# Reshaping a nanobody's interface with OGG1

The surface this nanobody covers on OGG1, a DNA repair N-glycosylase/DNA lyase from Arabidopsis thaliana, is built from helices and loops bearing arginine, lysine and asparagine. All structures and binding effects here are computed estimates, and none has been tested by experiment.

Target sequence: MKRPRPTSQPSISSTVKPPLSPPVTPILKQKLHRTGTPKWFPLKLTHTELTLPLTFPTGQTFRWKKTGAIQYSGTIGPHLVSLRQRPGDDAVSYCVHCSTSPKSAELALLDFLNAEISLAELWSDFSKKDPRFGELARHLRGARVLRQDPLECLIQFLCSSNNNIARITKMVDFVSSLGLHLGDIDGFEFHQFPSLDRLSRVSEEEFRKAGFGYRAKYITGTVNALQAKPGGGNEWLLSLRKVELQEAVAALCTLPGVGPKVAACIALFSLDQHSAIPVDTHVWQIATNYLLPDLAGAKLTPKLHGRVAEAFVSKYGEYAGWAQTLLFIAELPAQKTLLQSFSQPINKLDESAEVNETSCDTLKP

Starting nanobody: QVQLVESGGGLVQPGGSLRLSCAASGFTFSSYEMTWVRQAPGKGPEWIATIGTAGDTMYDDSVKGRFTISRDNAKNTLYLQMTSLKPEDTALYYCAREGYTDLGDYVSFDYRGPGTQVTVSS

Backbone model:
């Protein structure tokens, strides 16, 4: 029956304070410079090394926007940049709208484009290994694999599960809006991608209200798992650039919502894993038609994902993911129609004038 | 065995309203996110709206505030309520089941219906 235990000890006050959480130093301490009238500079990449429509709207990133007839814009860390390819110009041009400095923006852009990797050299090698690649490469020059920030790439592809690109893009726009606003171009808002800490302050319910569905749990679960990594989640992700592909994929697949295809996307597009093969139905069709014909008609399974990846690496070597990216682009409807018209002899085109309406749709091996 | 059948299209004046329906069969409807897509003649498909399994929604900016996606899981039916219709809304409207990601196609799905025509003319 009784009163709570009284504290009977007067105490001499201790001045020891509890430890504070380490202060978070926001990226905002870096000074950002905004350009009122942006100037355009040539990038050291010719049209054969970079073609914007074959690089940006191809499903490897959802954060770059077409901001003009010949222009694409996006952010790389704290830098807001635009790229354009004018008819008649040999090189791609860029301009910097916001940056920590113009030089750091240029360096970040070249790193993001994998500019030290020569497409001409890779495609020459692939063409020797596969004459079909050589035929496609003559018509589809400049399809680059980007080198994205690993956290940014991971969150984008968590949004991709059982989803269409238009909806993925709106989800990624919502996530981007959690970061620092860098500017507006052509009616689009551009943000620095949010930090892992910023993402950790968004609840599953907030993502669900924004329309993410079950992917909300994947994002919050993955952010929590990354925050628990020793040395920090960003460093953990970056460390996967230095391990073998199979180890990187296995590590990524421990994260909520990351299966073999998502892991291969992250590996290829952000982790320097140039032999990673993101297998979808288009890539499966390419593989069963040309690399593994004994599997035609079989259903794609996680085990067969590995068989497809091995077939591409056996055919194209350590940069097989770059070869697969071109073959994938070649199967897009617009490119496929164009490529079929080039594969026919000129004399055949003369004789097939009366069958042109059917020959554009004839894809038989 | 999956089947999606749209209805409710027709000719309407600008500013008018229509309600589209999509009858679903051959799968557990309540377990899938469902989407409306439209395609005008000579154009590629355009994503309009998606509704999740918990009723969460997302809209393309061109229709947000004018169109409402909804579902009735007891009737295995997806709906699109369209208001303030404009001539640029003229298209073939079809419903689609989410369950497939093709990173090369802007709008791709594992199953879709044949569509219902909506024509908005002044």
């Amino acid at each position: 029956m009784k009163r709570p235990r009284p504290t009977s000890q007067p105490s001499i006050s201790s001045t020891v304070k509890p430890p504070l959480s380490p202060p978070v130093t926001p990226i905002l301490k870096q000074k950002l410079h905004r350009t009122g009238t942006p100037k355009w500079f040539p990038l050291k990449l010719t049209h054969t090394e970079l073609t914007l429509p074959l690089t940006f709207p191809t499903g490897q990133t959802f954060r770059w926007k077409k901001t003009g007839a010949i222009q694409y814009s996006g952010t790389i860390g704290p830098h807001l940049v635009s790229l354009r390819q004018r008819p008649g110009d040999d090189a791609v041009s860029y301009c910097v709208h916001c940056s920590t400095s113009p030089k750091s923006a240029e360096l970040a852009l070249l790193d993001f484009l994998n500019a030290e990797i020569s497409l001409a050299e890779l495609w020459s090698d692939f063409s020797k290994k596969d004459p079909r690649f050589g035929e496609l490469a003559r018509h589809l020059r400049g399809a680059r694999v980007l080198r994205q920030d690993p956290l940014e790439c991971l969150i984008q592809f968590l949004c991709s599960s059982n989803n269409n690109i238009a909806r993925i893009t709106k989800m990624v726009d919502f996530v981007s809006s959690l970061g620092l606003h860098l500017g507006d171009i052509d009616g689009f808002e551009f943000h620095q991608f949010p930090s892992l800490d910023r993402l950790s302050r968004v609840s599953e319910e907030e993502f669900r209200k924004a329309g993410f569905g079950y992917r909300a749990k994947y994002i919050t679960g993955t952010v929590n798992a990354l925050q628990a990594k020793p040395g920090g989640g960003n460093e953990w992700l970056l460390s996967l650039r230095k391990v073998e592909l199979q180890e990187a994929v296995a590590a990524l697949c421990t994260l909520p919502g990351v299966g073999p295809k998502v892991a291969a996307c992250i590996a290829l597009f952000s982790l320097d894993q140039h032999s990673a093969i993101p297998v979808d139905t288009h890539v499966w069709q390419i593989a069963t038609n040309y690399l593994l014909p004994d599997l035609a008609g079989a259903k794609l399974t996680p085990k067969l994902h590995g068989r497809v990846a091995e077939a591409f690496v056996s055919k194209y070597g350590e940069y097989a993911g770059w070869a697969q990216t071109l073959l994938f682009i070649a199967e897009l409807p617009a490119q496929k129609t164009l490529l079929q018209s080039f594969s026919q002899p000129i004399n055949k085109l003369d004789e097939s004038a009366e069958v042109n309406e059917t020959s554009c749709d004839t894809l038989k091996p | 065995q999956v089947q999606l059948v749209e209805s409710g299209g027709g000719l309407v004046q600008p500013g008018g309203s229509l309600r589209l329906s999509c009858a679903a069969s051959g799968f557990t409807f309540s377990s899938y996110e469902m989407t409306w897509v439209r395609q005008a003649p000579g154009k590629g498909p355009e994503w309009i709206a998606t509704i999740g399994t918990a009723g969460d929604t997302m809209y393309d900016d061109s229709v947000k505030g004018r169109f409402t996606i909804s579902r009735d899981n007891a009737k295995n039916t997806l709906y699109l309520q369209m208001t303030s219709l404009k001539p640029e809304d003229t298209a073939l409207y079809y419903c689609a089941r989410e369950g497939y990601t093709d990173l090369g196609d802007y709008v791709s799905f594992d199953y879709r219906g044949p569509g219902t025509q909506v024509t908005v003319s002044s």

Numbering runs sequentially along each chain, not by an antibody scheme. At the start, binder E33 forms salt bridges with target R167 and R215, and binder D61 with target K170. Binder W47, T50 and M58 rest against the target stretch from N164 to M171. Each mutant is made from the best design so far and compared with it; changes always refer to binder residues.

## The arginine patch and CDR3

The first mutant combines E33→I, D56→T, G99→Y and D105→Y. Besides E33 and its salt bridges, this affects D56, which hydrogen-bonds to the backbone of target G213, G99, which grazes target N162, and D105, which has no lasting contact.

Think of this set as a large downgrade to predicted binding, and it is discarded. No reliable pose emerges. Removing the acidic partner of the target's arginines is a plausible cause, though any of the changes could contribute.

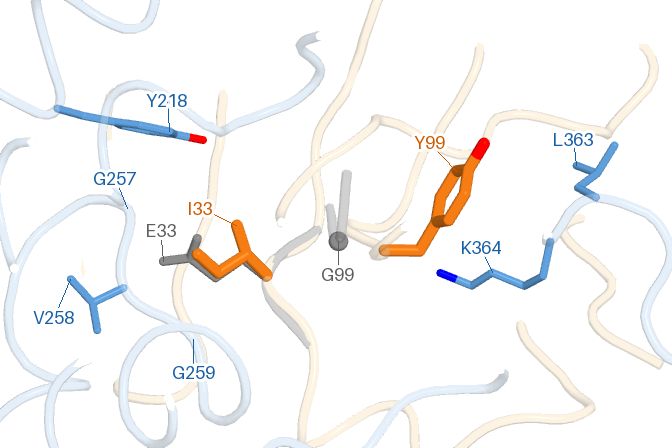
E33→I and G99→Y, with the old binder overlaid on the new pose, old side chains gray, new ones orange, and target residues including Y218, V258 and L363 blue. Here and below, any dashes link polar atoms that lie close in one sampled model; only those that persist from model to model count as bonds in the text.

Next come G99→Q, Y100→L, T101→Y and S108→V, all in CDR3, the third binding loop. The first three original residues brush target N162, and S108 brushes target N164.

For this variant, the computed strength of binding shrinks sharply, so it is dropped. The binder cannot be placed with confidence. Larger side chains at 99 and 101 might crowd the loop, but there are no contacts to confirm that.

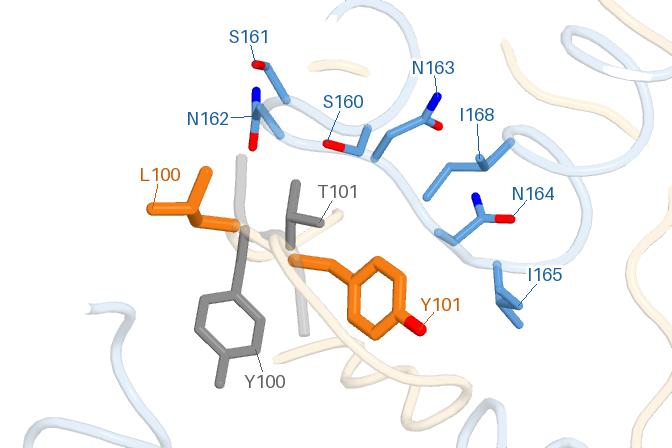
T101→Y and Y100→L, with target S160 through I165 and I168.

Another CDR3 mutant carries R97→K, T101→S, L103→F, V107→E and S108→P. R97 has no regular partner, and the others lightly touch the target: T101 at N162, L103 at K261, and V107 and S108 at N164.

Applied to this binder, the set is predicted to be beneficial for binding, and it becomes the best design so far. The pose shifts, and binder F103 lies against target D280, L300, T301 and P302. Binder S101, D105 and E107 make backbone hydrogen bonds along target N162 and N163, where binder P108 also rests. The aromatic ring may cover more surface while proline stiffens the loop, but neither effect is isolated.

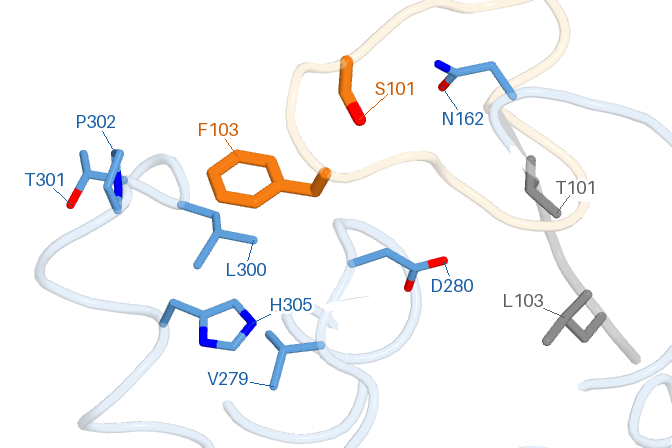
L103→F and T101→S, with the old binder overlaid on the new pose, beside target N162, D280 and L300 through P302.

## CDR2 and the asparagine loop

The next mutant joins T50→E, M58→R, S101→D and D105→Y. T50 and M58 lean on target R167, and M58 also on target K170, M171 and G211. S101 bonds to target N162, and D105 to target N162, N163 and T281.

In the models, this variant behaves as a severely compromised binder and is set aside. It has no dependable pose. Arginine at 58 may be repelled by the basic patch, and tyrosine at 105 may disrupt a close hydrogen-bond network.

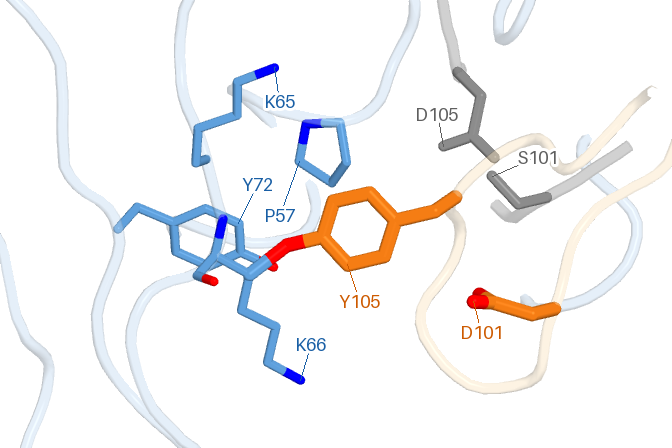
D105→Y and S101→D, with the old binder overlaid on the new pose, and target P57, K65, K66 and Y72.

Now consider K97→R, E98→Q, Y100→Q, D102→E and Y111→V. E98 hydrogen-bonds to target N164 and Y100 sits against target N162, while the rest make no consistent contact.

The modelled interface after these changes is plausibly far more stable, and all are carried forward. Binder Q98 bonds to the backbone of target N162, which binder Q100 only skims, and binder E102 just reaches target P302. Unlike glutamate, glutamine can donate a hydrogen bond to a backbone carbonyl. That may help, although these modest contact differences do not fully explain so large a gain.

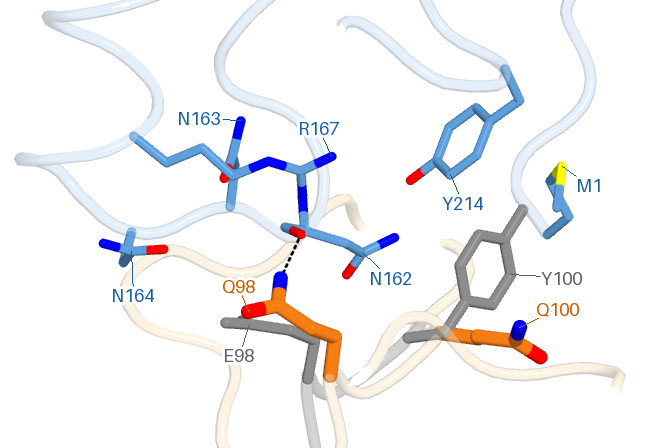
E98→Q and Y100→Q, with target N162, N163, N164 and R167.

## The framework edge and CDR3 positions 98 and 106

K64→E and Y106→F are tried together. Framework K64 has no stable contact. Y106 nestles against target I165, F328 and L332, and its backbone bonds to target D280 and H282.

Scoring the pair suggests essentially unchanged predicted binding, so it is not kept. Binder E64 gains a salt bridge with target K170, and binder F106 reaches target G59, F62 and I168 while retaining its backbone bonds. A surface salt bridge may repay little more than the cost of shedding water.

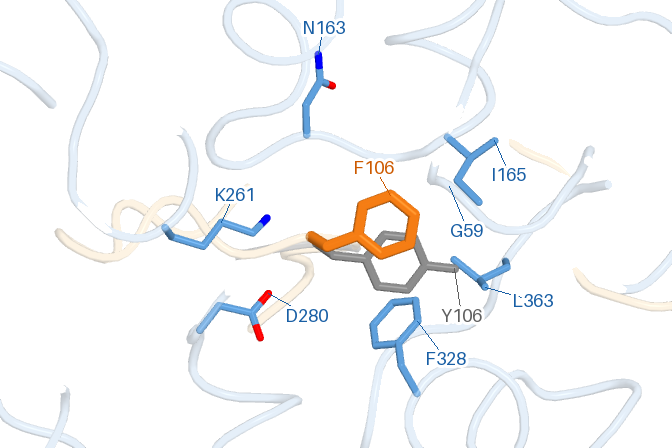
Y106→F, with target G59, I165, D280, F328 and L363.

Y106→F alone removes just the hydroxyl from the ring beside target I165, F328 and L332.

Think of it as a neutral change for predicted binding; tyrosine stays. The ring trades target L332 for G59, F62 and I168, and the backbone bonds survive. The hydroxyl therefore appears dispensable.

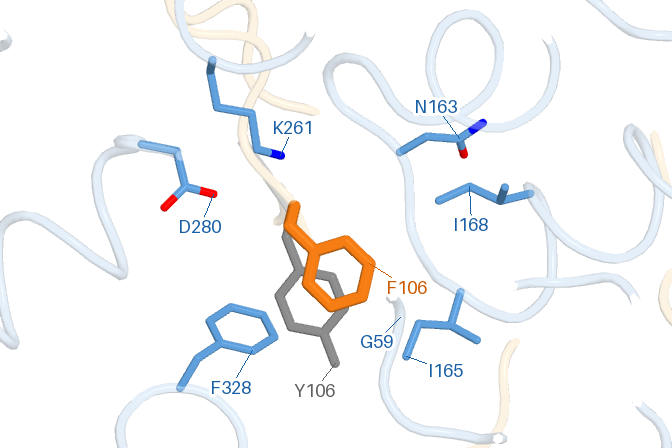
Y106→F, with target G59, I165, I168 and F328.

Q98→T shortens the side chain that bonds to the backbone of target N162.

For this variant, the expected strength of binding persists, and glutamine is retained. Threonine rests against target N162 without the hydrogen bond. That bond alone is thus unlikely to account for the earlier large gain.

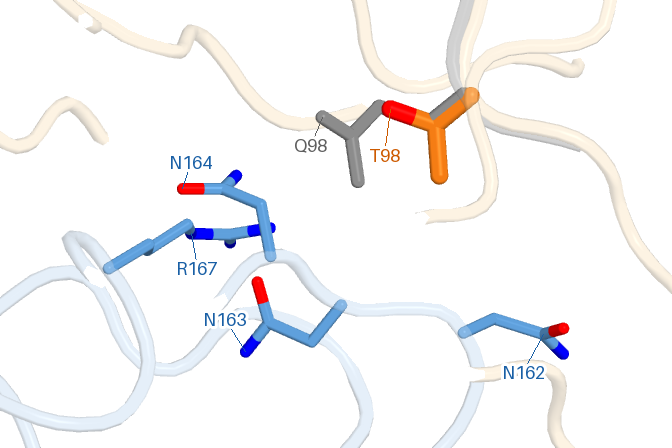
Q98→T, with target N162, N163, N164 and R167.

The following mutant combines V63→T, K64→E and Y106→F. Neither framework residue engages the target steadily, while Y106 occupies its hydrophobic patch around target F328.

Applied to this binder, the trio is predicted to be neutral and is not adopted. Binder E64 again pairs with target K170, and binder F106 meets the target's tail around L363, but binder G104 loses its backbone bond to target K261. Gains and losses may cancel.

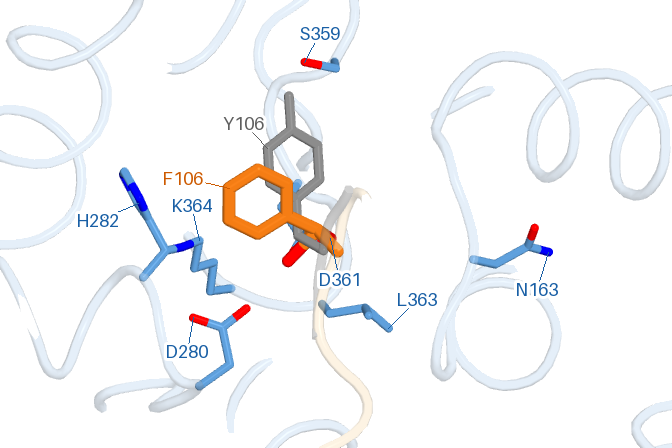
Y106→F, with target D280, H282, D361, L363 and K364.

## CDR2 and the glycine loop

G52→T adds a side chain at a CDR2 position with no persistent target contact.

The variant behaves as an improved binder in the models and becomes the best design so far. Binder T52 fits against target G211 and G213, while binder D56 exchanges its bond to target G213 for contact with target R208 and K209. Glycines leave their backbone exposed, and a small branched side chain probably fills the space above it.

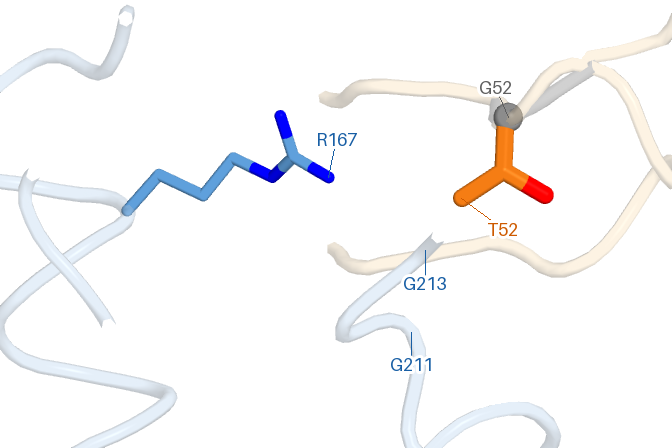
G52→T, with target R167, G211 and G213.

## The binder's aromatic side chains

F103→K and Y106→R replace rings with positive charges. F103 lies against target D280, L300 through P302 and H305, and Y106 against target I165, F328 and L332.

The modelled interface is plausibly a little less stable, so both rings stay. The pose shifts: binder K103 bonds to the backbone of target L300 and binder R106 to target H282, but binder D105 loses its backbone bonds to target N162. These long, flexible side chains seem to replace the rings only in part.

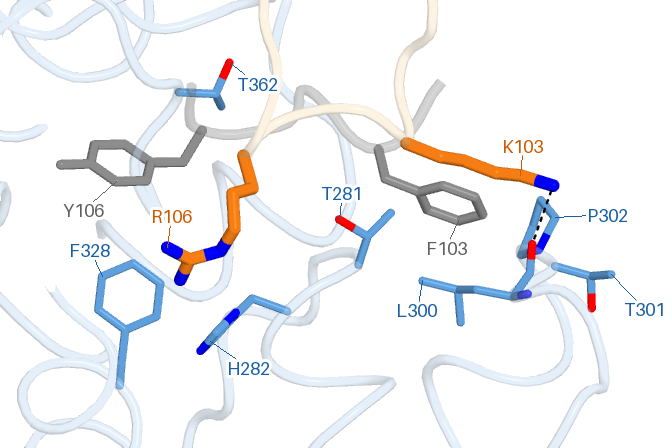
Y106→R and F103→K, with target H282, L300, P302 and F328.

Y59→E, G99→T and F109→S come next. Y59 grazes target K170, G99 grazes target N162, and F109 presses on target N164.

Scoring this mutant suggests poorer predicted binding, and it is rejected. Binder T99 contacts target N162, but binder S109 no longer covers target N164, and binder E59 still only brushes target K170. Losing the ring or the glycine's flexibility could be responsible.

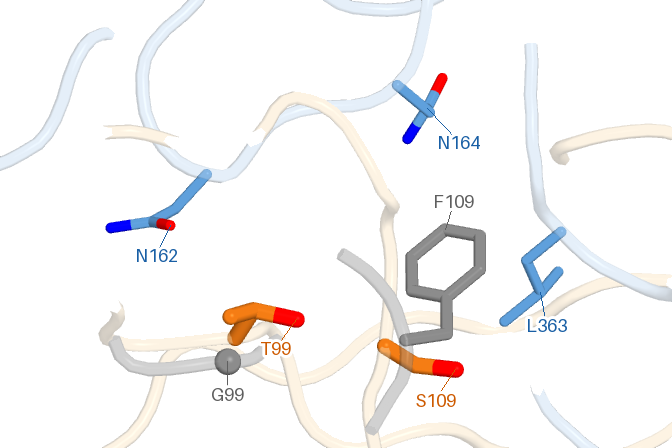
F109→S and G99→T, with target N162, N164 and L363.

## The framework edge with positions 52 and 106

T52→S, V63→T and K64→E alter the residue lying over target G211 and G213, along with framework residues that lack steady partners.

Think of this set as a slight downgrade to predicted binding; it is left behind. Binder S52 scarcely reaches target G213, though binder E64 forms its salt bridge. Since the framework changes were tolerated earlier, threonine's missing methyl group is the likeliest cause.

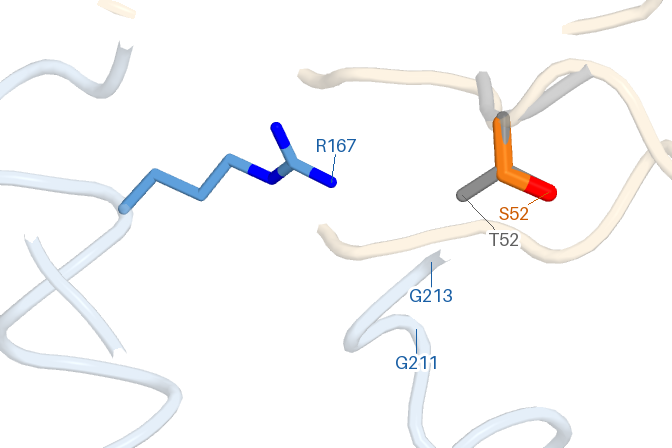
T52→S, with target R167, G211 and G213.

V63→T, K64→E and Y106→F are then tried with T52 in place. Of the original residues, only Y106 holds the target, at I165, F328, L332, D280 and H282.

For this variant, the computed strength of binding persists, and the changes are not kept. Binder F106 stays against target I165 and F328, and binder E64 pairs with target K170, again without evident benefit.

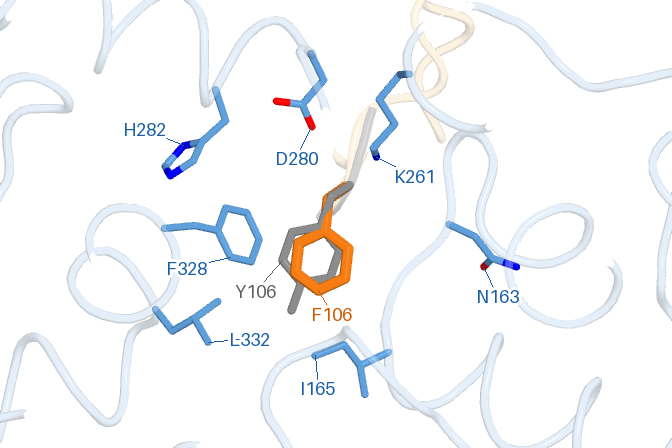
Y106→F, with target I165, D280, H282, F328 and L332.

## The whole interface

The best design overall is the mutant that introduced G52→T, and it is predicted to bind far better than the start. It also carries E98→Q, Y100→Q, T101→S, D102→E, L103→F, V107→E, S108→P and Y111→V.

Final nanobody: QVQLVESGGGLVQPGGSLRLSCAASGFTFSSYEMTWVRQAPGKGPEWIATITTAGDTMYDDSVKGRFTISRDNAKNTLYLQMTSLKPEDTALYYCARQGQSEFGDYEPFDVRGPGTQVTVSS

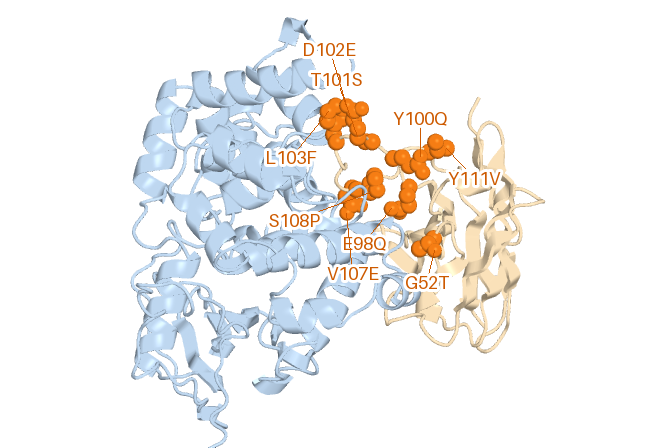
The final complex, with the target pale blue, the binder pale orange and side chains that differ from the start as orange spheres.

The predictions favor a binder with acidic E33 and D61 facing target R167, R215 and K170, and uncharged W47, T50 and M58 packed alongside. They favor threonine over glycine at binder 52, and probably over serine. In the favored CDR3, binder residues 104 to 108 follow the target's N162 to N164 loop, largely through backbone hydrogen bonds, with aromatic rings at binder 103, 106 and 109. Tyrosine or phenylalanine serves at 106, and glutamine or threonine at 98.

An extra salt bridge from binder 64 brings no predicted gain. Although the evidence comes from combined changes, the predictions argue against removing the charge at binder 33, adding charges at 50 and 58, enlarging G99, putting tyrosine at 105, or exchanging the rings at 103, 106 and 109 for charged or small polar side chains.